# Side-chain replacements in a minibinder against a mycobacterial S-adenosylmethionine tRNA ribosyltransferase

A tryptophan in a loop, followed by arginine, glycine and proline, marks the site studied here on S-adenosylmethionine tRNA ribosyltransferase from Mycobacterium. Neighbouring helices add a tyrosine, a second tryptophan and several charged side chains. The binder has 66 residues, arranged in three helices and two strands.

Target sequence, possibly one domain of the protein: MVDELRRVLAGGGAAARHAEIALGEGPLRQRLSASIRALAEHRGPRSSICPSDAARAVGGNDWRDLMADAYGAARELAKGGSIEITQRGAVLDPAGQWRGPIRIRSTGRRS

Starting binder: GPEDELVELSPGIVLTRAEFEELAANPEEYLAKVRERLRREGYSEEEIDAYAWLLLERAKEALKAQ

Predicted structure:
Amino acid sequence: MVDELRRVLAGGGAAARHAEIALGEGPLRQRLSASIRALAEHRGPRSSICPSDAARAVGGNDWRDLMADAYGAARELAKGGSIEITQRGAVLDPAGQWRGPIRIRSTGRRS
Amino acid sequence: GPEDELVELSPGIVLTRAEFEELAANPEEYLAKVRERLRREGYSEEEIDAYAWLLLERAKEALKAQ
Repeated sequence: MVDELRRVLAGGGAAARHAEIALGEGPLRQRLSASIRALAEHRGPRSSICPSDAARAVGGNDWRDLMADAYGAARELAKGGSIEITQRGAVLDPAGQWRGPIRIRSTGRRS
Repeated sequence: GPEDELVELSPGIVLTRAEFEELAANPEEYLAKVRERLRREGYSEEEIDAYAWLLLERAKEALKAQ
């Protein structure tokens, strides 16, 4: 995942700014939010990421310790409209309660 | 508090009280059943692993807190 962030950074544009923050030395939650934005935007609205993809990009081998923060960051981003949280293709209410694995995708056409 | 009450383990992610207690009592057995169920529902191994880890770690933290 770090290599994917580096490719996003090299590509330029708004996603590259998110990748720069995610790879930087700022607060962990800010880096996780930026990782989600960079990865989801890079993969586009026809694809999705797992919260663990963002956690791995920031935390490397310690990514499991970041999962609760990754979920929290995803929830807040979805409330803001920059991403959607999905489950089996359906968009979930970002303020709701969810049972089972979730995915994250860019709202490209809806932001 | 019936067994159907929801326990929030991580932002947005919930289990019923019964599921949480089953996880806490026998995490290896519970998670094996969850993995098999999620595979049948079409989730990827990546999704399942991340979710199972989240459940395990958050349950451990909840048990330490009480």

All structures and binding outcomes below are computed, not measured. Each design is made from, and compared with, the best one so far, called the template.

## 1. E41H

E41H, in the binder's second helix, gives a poorer predicted binder than the template. The backbone of Glu41 accepts a hydrogen bond from the target's Arg88, whereas histidine only rests against that arginine. Losing this bond, along with a negative charge near a positive one, may account for the decline. Glu41 stays.

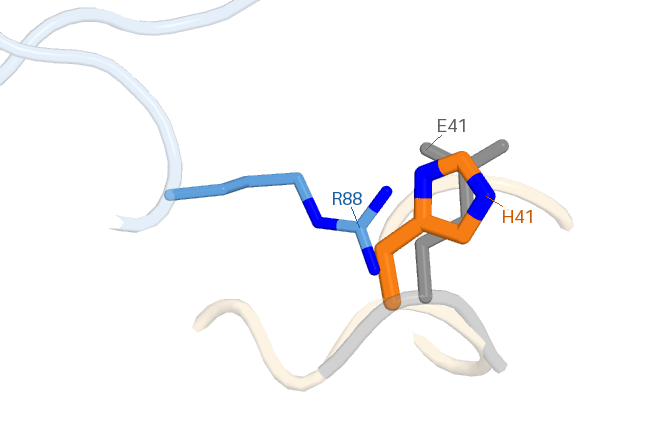
E41H beside the target's Arg88, with the old side chain gray, the new one orange and target residues blue. Only one of the repeated predictions is pictured each time, with dashes for its possible hydrogen bonds; the discussion ignores those that don't recur across predictions.

## 2. Y51D

With Y51D, in the third helix, the design scores far below the template. The binder's Tyr51 lies against the target's Gly100 and Pro101 and hydrogen bonds to the Gly100 backbone. Aspartate is much shorter and costly to shield from water, so it probably can do neither job. The complex cannot be modelled reliably, leaving its new contacts unknown.

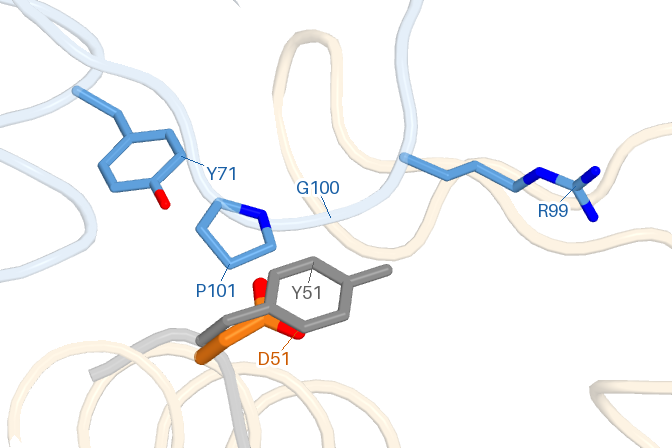
Y51D with the target's Tyr71, Arg99, Gly100 and Pro101.

## 3. E46Q

E46Q scores level with the template and is not kept. Glu46, in the binder's third helix, forms a salt bridge with the target's Arg56 but also sits near the like-charged Asp53. Neutral glutamine hydrogen bonds to Asp53 and touches the target's Cys50. The lost attraction and the relieved repulsion may roughly cancel.

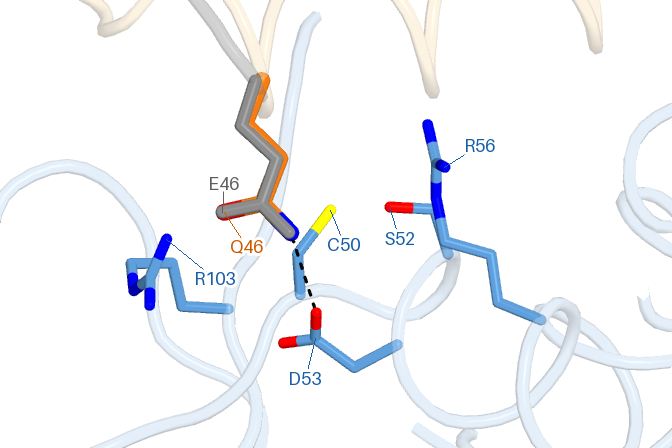
E46Q among the target's Cys50, Ser52, Asp53, Arg56 and Arg103.

## 4. G12N

G12N makes a much poorer predicted binder. Gly12, in the loop between the binder's strands, shares a backbone hydrogen bond with the target's Trp98. Asparagine bonds instead to the target's Tyr71 and Gly100, and the binder's Ile13 loses contact with Tyr71 and Trp98. The new polar contacts apparently come at the price of displacing the loop.

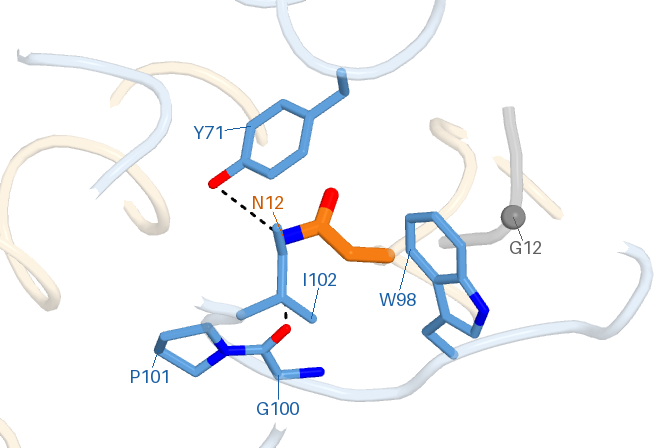
G12N with the target's Tyr71, Trp98, Gly100, Pro101 and Ile102, the old binder laid onto the new pose.

## 5. G12W

G12W, at the same loop position, scores below the template. The large ring spreads over the target's Tyr71, Gly72, Arg75 and Trp98, but the backbone bond to Trp98 disappears and the binder's Ile13 again leaves both aromatic residues. Tryptophan costs less than asparagine, so bulk alone is not the explanation; what they share is the loss of glycine's contacts.

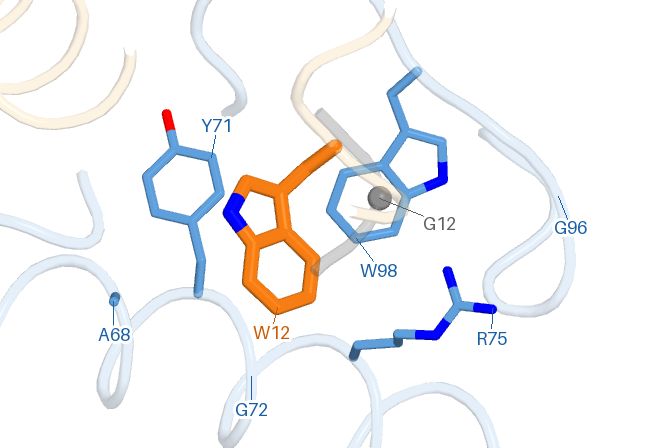
G12W against the target's Ala68, Tyr71, Gly72, Arg75, Gly96 and Trp98.

## 6. Y51L

The Y51L design falls far below the template in predicted binding. Leucine still reaches the target's Gly100 and Pro101 from the third helix, but has no hydroxyl to bond to the Gly100 backbone. Nonpolar contact alone seems insufficient here. The hydrogen bond, the flat ring or both probably explain the value of the binder's Tyr51.

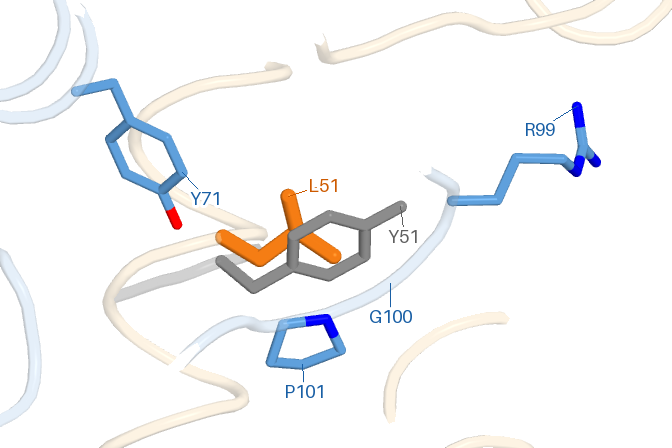
Y51L next to the target's Tyr71, Arg99, Gly100 and Pro101.

## 7. L38Y

L38Y leaves predicted binding about where it was. Leu38, in the binder's second helix, touches the target's Pro101, and tyrosine extends that contact to Gly100. Meanwhile the binder's Arg37 comes near the target's Arg99, a repulsion that could offset any gain. The ring is tolerated, but the template keeps leucine.

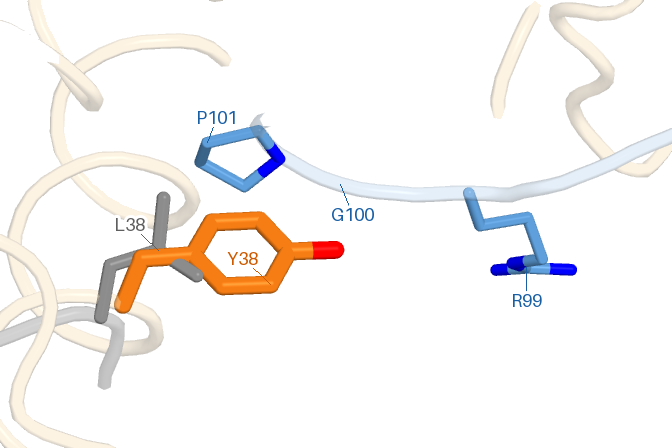
L38Y beside the target's Arg99, Gly100 and Pro101.

## 8. I13W

I13W, in the second strand, scores about the same as the template and is not adopted. The binder's Ile13 touches the target's Tyr71 and Trp98, while tryptophan retains only the Trp98 contact. Nearby, the binder's Leu54 gains contact with the target's Ala68. The position appears to accept a larger, mostly nonpolar side chain without benefiting from it.

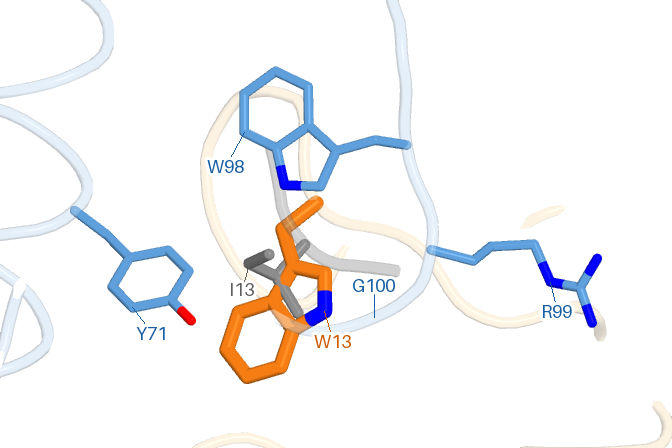
I13W with the target's Tyr71, Trp98, Arg99 and Gly100.

## 9. S10A

S10A yields a better predicted binder and becomes the template. Ser10, in the binder's first strand, only grazes the target's Ala68 and Tyr71, and alanine likewise just brushes Tyr71. Removing a hydroxyl beside a nonpolar surface could help, but these faint contacts do not explain the gain.

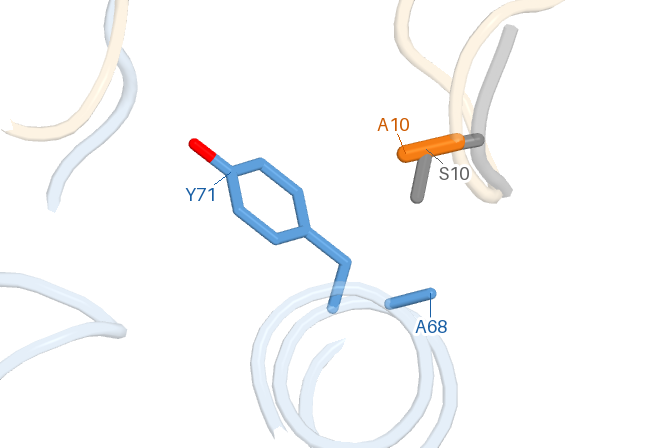
S10A near the target's Ala68 and Tyr71.

## 10. Y43F+E57F

Y43F+E57F scores above the template, and both replacements are carried forward. In the loop before the binder's third helix, Phe43 keeps the tyrosine's contacts with the target's Arg88 and Pro101 and adds Gln87. Within that helix, Glu57 has no lasting target contact, and Phe57 only skims the target's Asp65. Both replacements make the binder less polar, but their contributions cannot be separated.

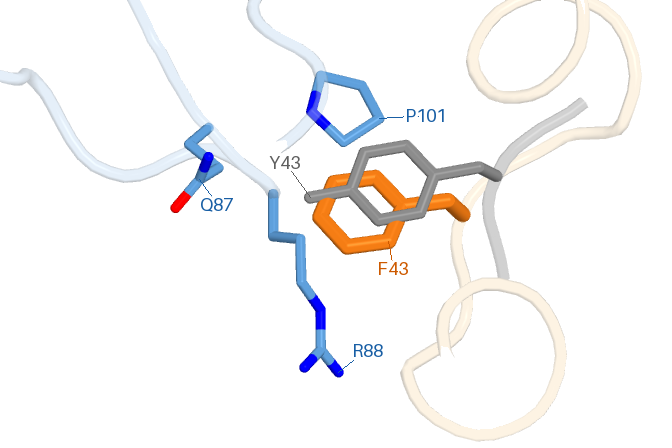
Y43F against the target's Gln87, Arg88 and Pro101.

## 11. F43Q

With F43Q, the design is a poorer predicted binder. The ring of the binder's Phe43 covers the target's Gln87, Arg88 and Pro101, whereas glutamine keeps only a faint touch on Pro101. Salt bridges from the binder's Glu41 and Glu47 to the target's Arg88 and Arg103, respectively, do not make up the difference. A flat ring probably suits this patch better than a flexible amide, and Phe43 stays.

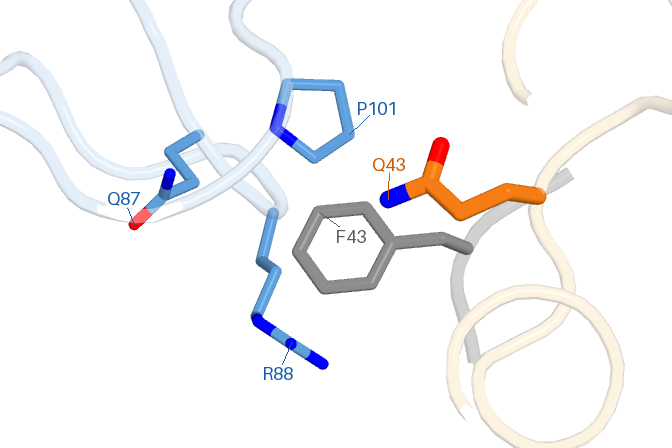
F43Q beside the target's Gln87, Arg88 and Pro101.

## 12. G12E

G12E scores far below the template. Glutamate touches the target's Tyr71 and Trp98 but loses the loop's backbone bond to Trp98, and the binder's Ala10 and Pro11 pull away from Tyr71. Amide, aromatic and acidic side chains all remove this bond, which suggests that the loop needs glycine's small size or backbone freedom.

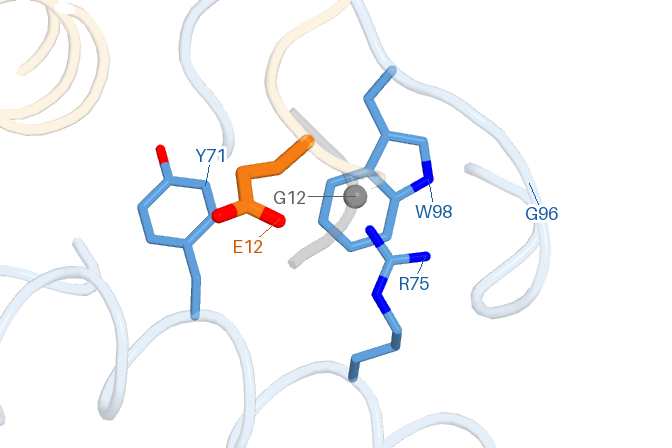
G12E with the target's Tyr71, Arg75, Gly96 and Trp98.

## 13. A10S+L15I

A10S+L15I is on a par with the template, which stays unchanged. In the binder's first strand, serine touches the target's Tyr71 as alanine does in this comparison. In the second, leucine and isoleucine each make only glancing contact with the target's Arg99. Because serine returns at no evident cost, either Ile15 compensates or the advantage of Ala10 depends on its context.

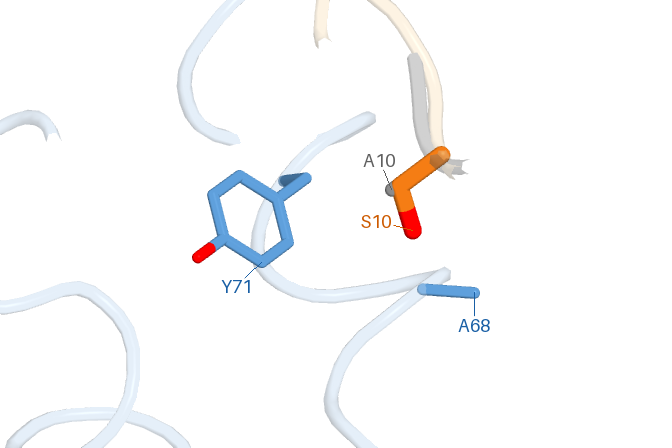
A10S near the target's Ala68 and Tyr71.

## 14. I13R

I13R produces a far poorer predicted binder. In this template, the second strand's Ile13 sits against the target's Tyr71, Trp98 and Ile102. Arginine keeps these contacts and adds hydrogen bonds to Tyr71 and the target's Gly100 backbone. Since tryptophan is tolerated, charge is a likelier problem than size: the new bonds may not repay the cost of removing arginine from water.

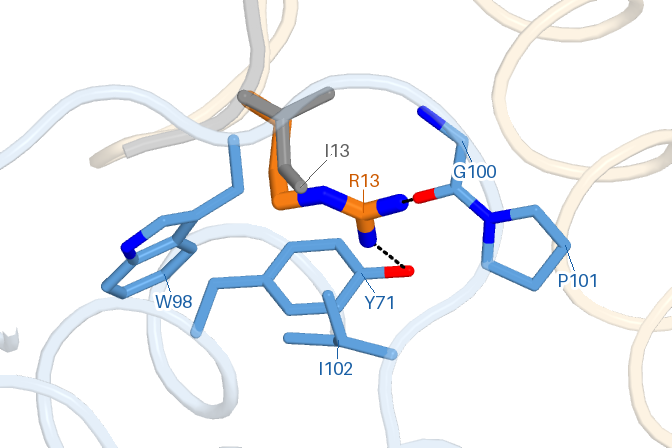
I13R among the target's Tyr71, Trp98, Gly100, Pro101 and Ile102.

## 15. E47D

E47D scores much like the template and is not retained. Both acids reach from the binder's third helix to the target's Pro101 and Arg103, and the shorter aspartate also forms a salt bridge with Arg103. That pairing brings no net gain, perhaps because water competes for both charges.

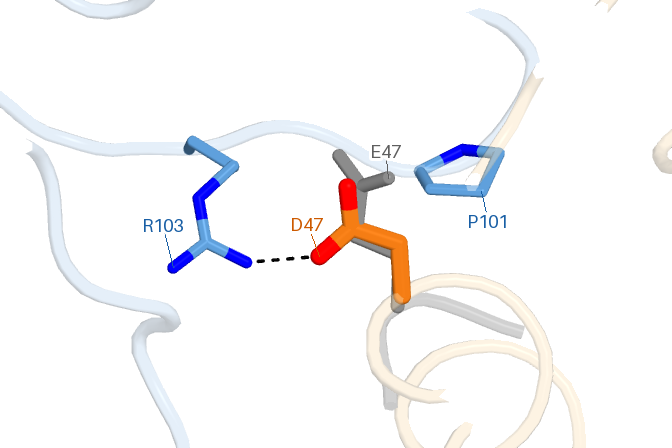
E47D next to the target's Pro101 and Arg103.

## 16. P11D

The P11D design scores below the template. Pro11, in the loop between the binder's strands, lies along a target helix at Ala68, Tyr71 and Gly72. Aspartate keeps Gly72 and meets the target's Arg75 without forming a salt bridge, but gives up Ala68 and Tyr71. Proline probably supplies both a nonpolar face and rigidity to the turn.

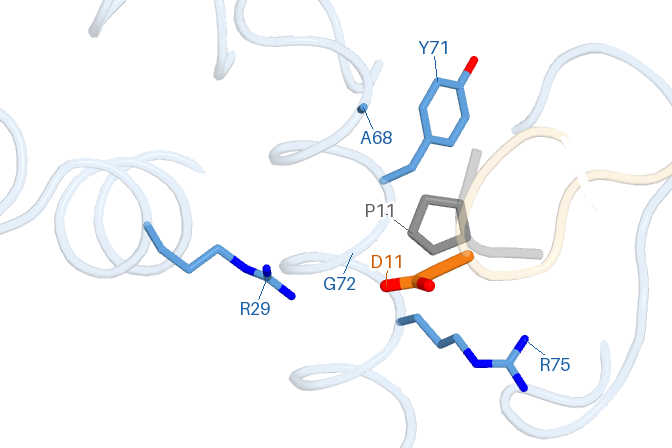
P11D with the target's Arg29, Ala68, Tyr71, Gly72 and Arg75.

## 17. A50L

A50L is a better predicted binder and replaces the template. In this comparison Ala50, in the binder's third helix, hardly reaches the target's Cys50 and Ser52. Leucine settles against the target's Ser52, Trp63 and Met67, apparently filling a largely nonpolar space that alanine leaves open. A salt bridge also appears between the binder's Glu8 and the target's Arg75.

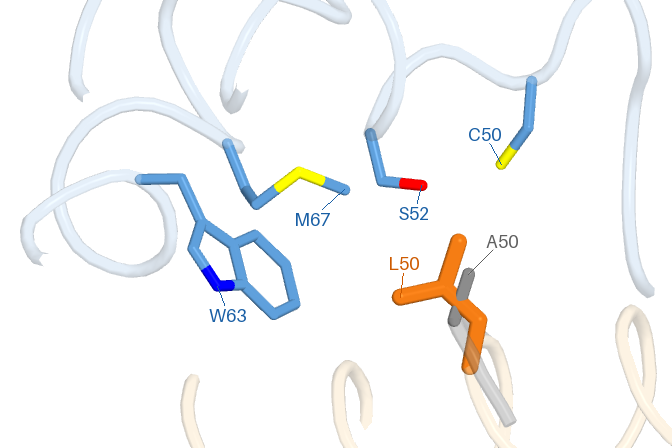
A50L among the target's Cys50, Ser52, Trp63 and Met67.

## 18. E47W+W53Y

E47W+W53Y lands far below the template in predicted binding. Both positions lie in the binder's third helix, where Glu47 touches the target's Pro101 and Trp53 covers the target's Trp63, Arg64 and Met67. No dependable arrangement of the new complex emerges. Crowding at position 47 or reduced coverage at position 53 is plausible, but neither replacement can be singled out.

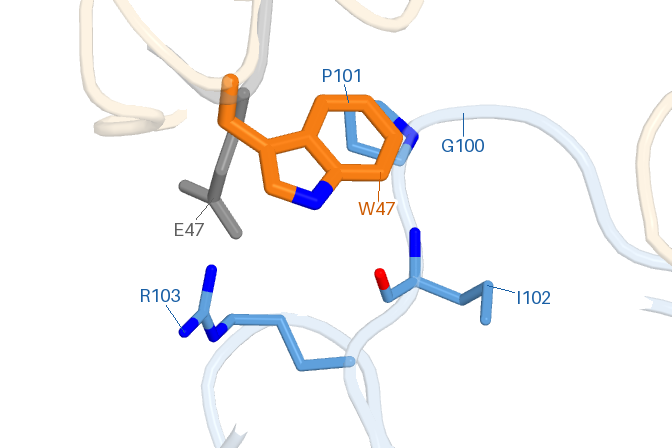
E47W with the target's Gly100, Pro101, Ile102 and Arg103, the variant laid onto the earlier design's pose.

## 19. P11Y+Y51Q

P11Y+Y51Q is a much poorer predicted binder than the template. In the binder's loop, Tyr11 keeps proline's contacts with the target's Ala68 and Tyr71, trades Gly72 for Met67, and makes backbone hydrogen bonds to Arg75 and Trp98. In the third helix, Gln51 still touches the target's Gly100 and Pro101 but lacks tyrosine's bond to Gly100. The binder's Ile13 and Leu54 also leave Tyr71. The result fits the other losses at position 51, although Tyr11 may contribute.

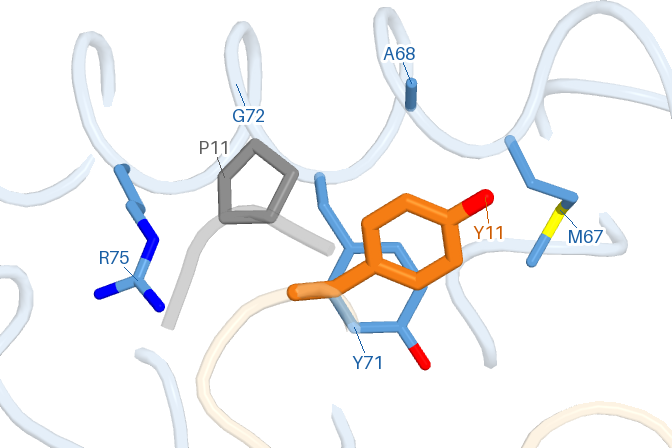
P11Y against the target's Met67, Ala68, Tyr71, Gly72 and Arg75.

## The final design and what the target favors

The best design is design 17, which carries S10A+Y43F+A50L+E57F. It is a far better predicted binder than the starting sequence, and its interface is modelled with confidence.

Final binder: GPEDELVELAPGIVLTRAEFEELAANPEEYLAKVRERLRREGFSEEEIDLYAWLLLFRAKEALKAQ

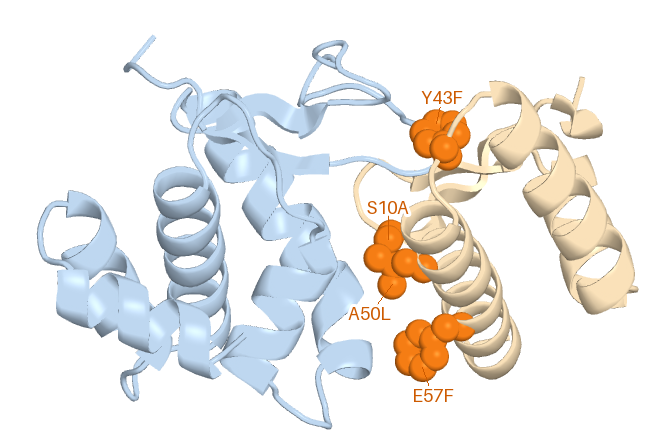
The whole final complex, with the target pale blue, the binder pale orange and the side chains that differ from the start shown as orange spheres.

The predictions favor a binder that pairs closely with the target loop running from Trp98 to Pro101. The binder's Gly12 and Val14 make backbone hydrogen bonds with Trp98, and its Tyr51 both covers Gly100 and Pro101 and bonds to the Gly100 backbone. Every design that replaces Gly12 or Tyr51 scores lower, usually by a wide margin.

Around these anchors, the predictions favor nonpolar side chains. The binder's Pro11, Ile13 and Leu54 gather at the target's Tyr71. Leu50 and Trp53 cover the target's Trp63 and Met67, with Phe57 against its Arg64. An aromatic ring suits binder position 43, against the target's Arg88 and Pro101, while position 38 accepts leucine or tyrosine.

Charge is less decisive at the margins. The binder's Glu8 and Glu19 pair with the target's Arg75 and Arg99, though neither is tested directly, and conservative replacements at positions 46 and 47 make little difference. The predictions argue against histidine at position 41, against charged side chains at positions 11 and 13, and above all against giving up Gly12 or Tyr51.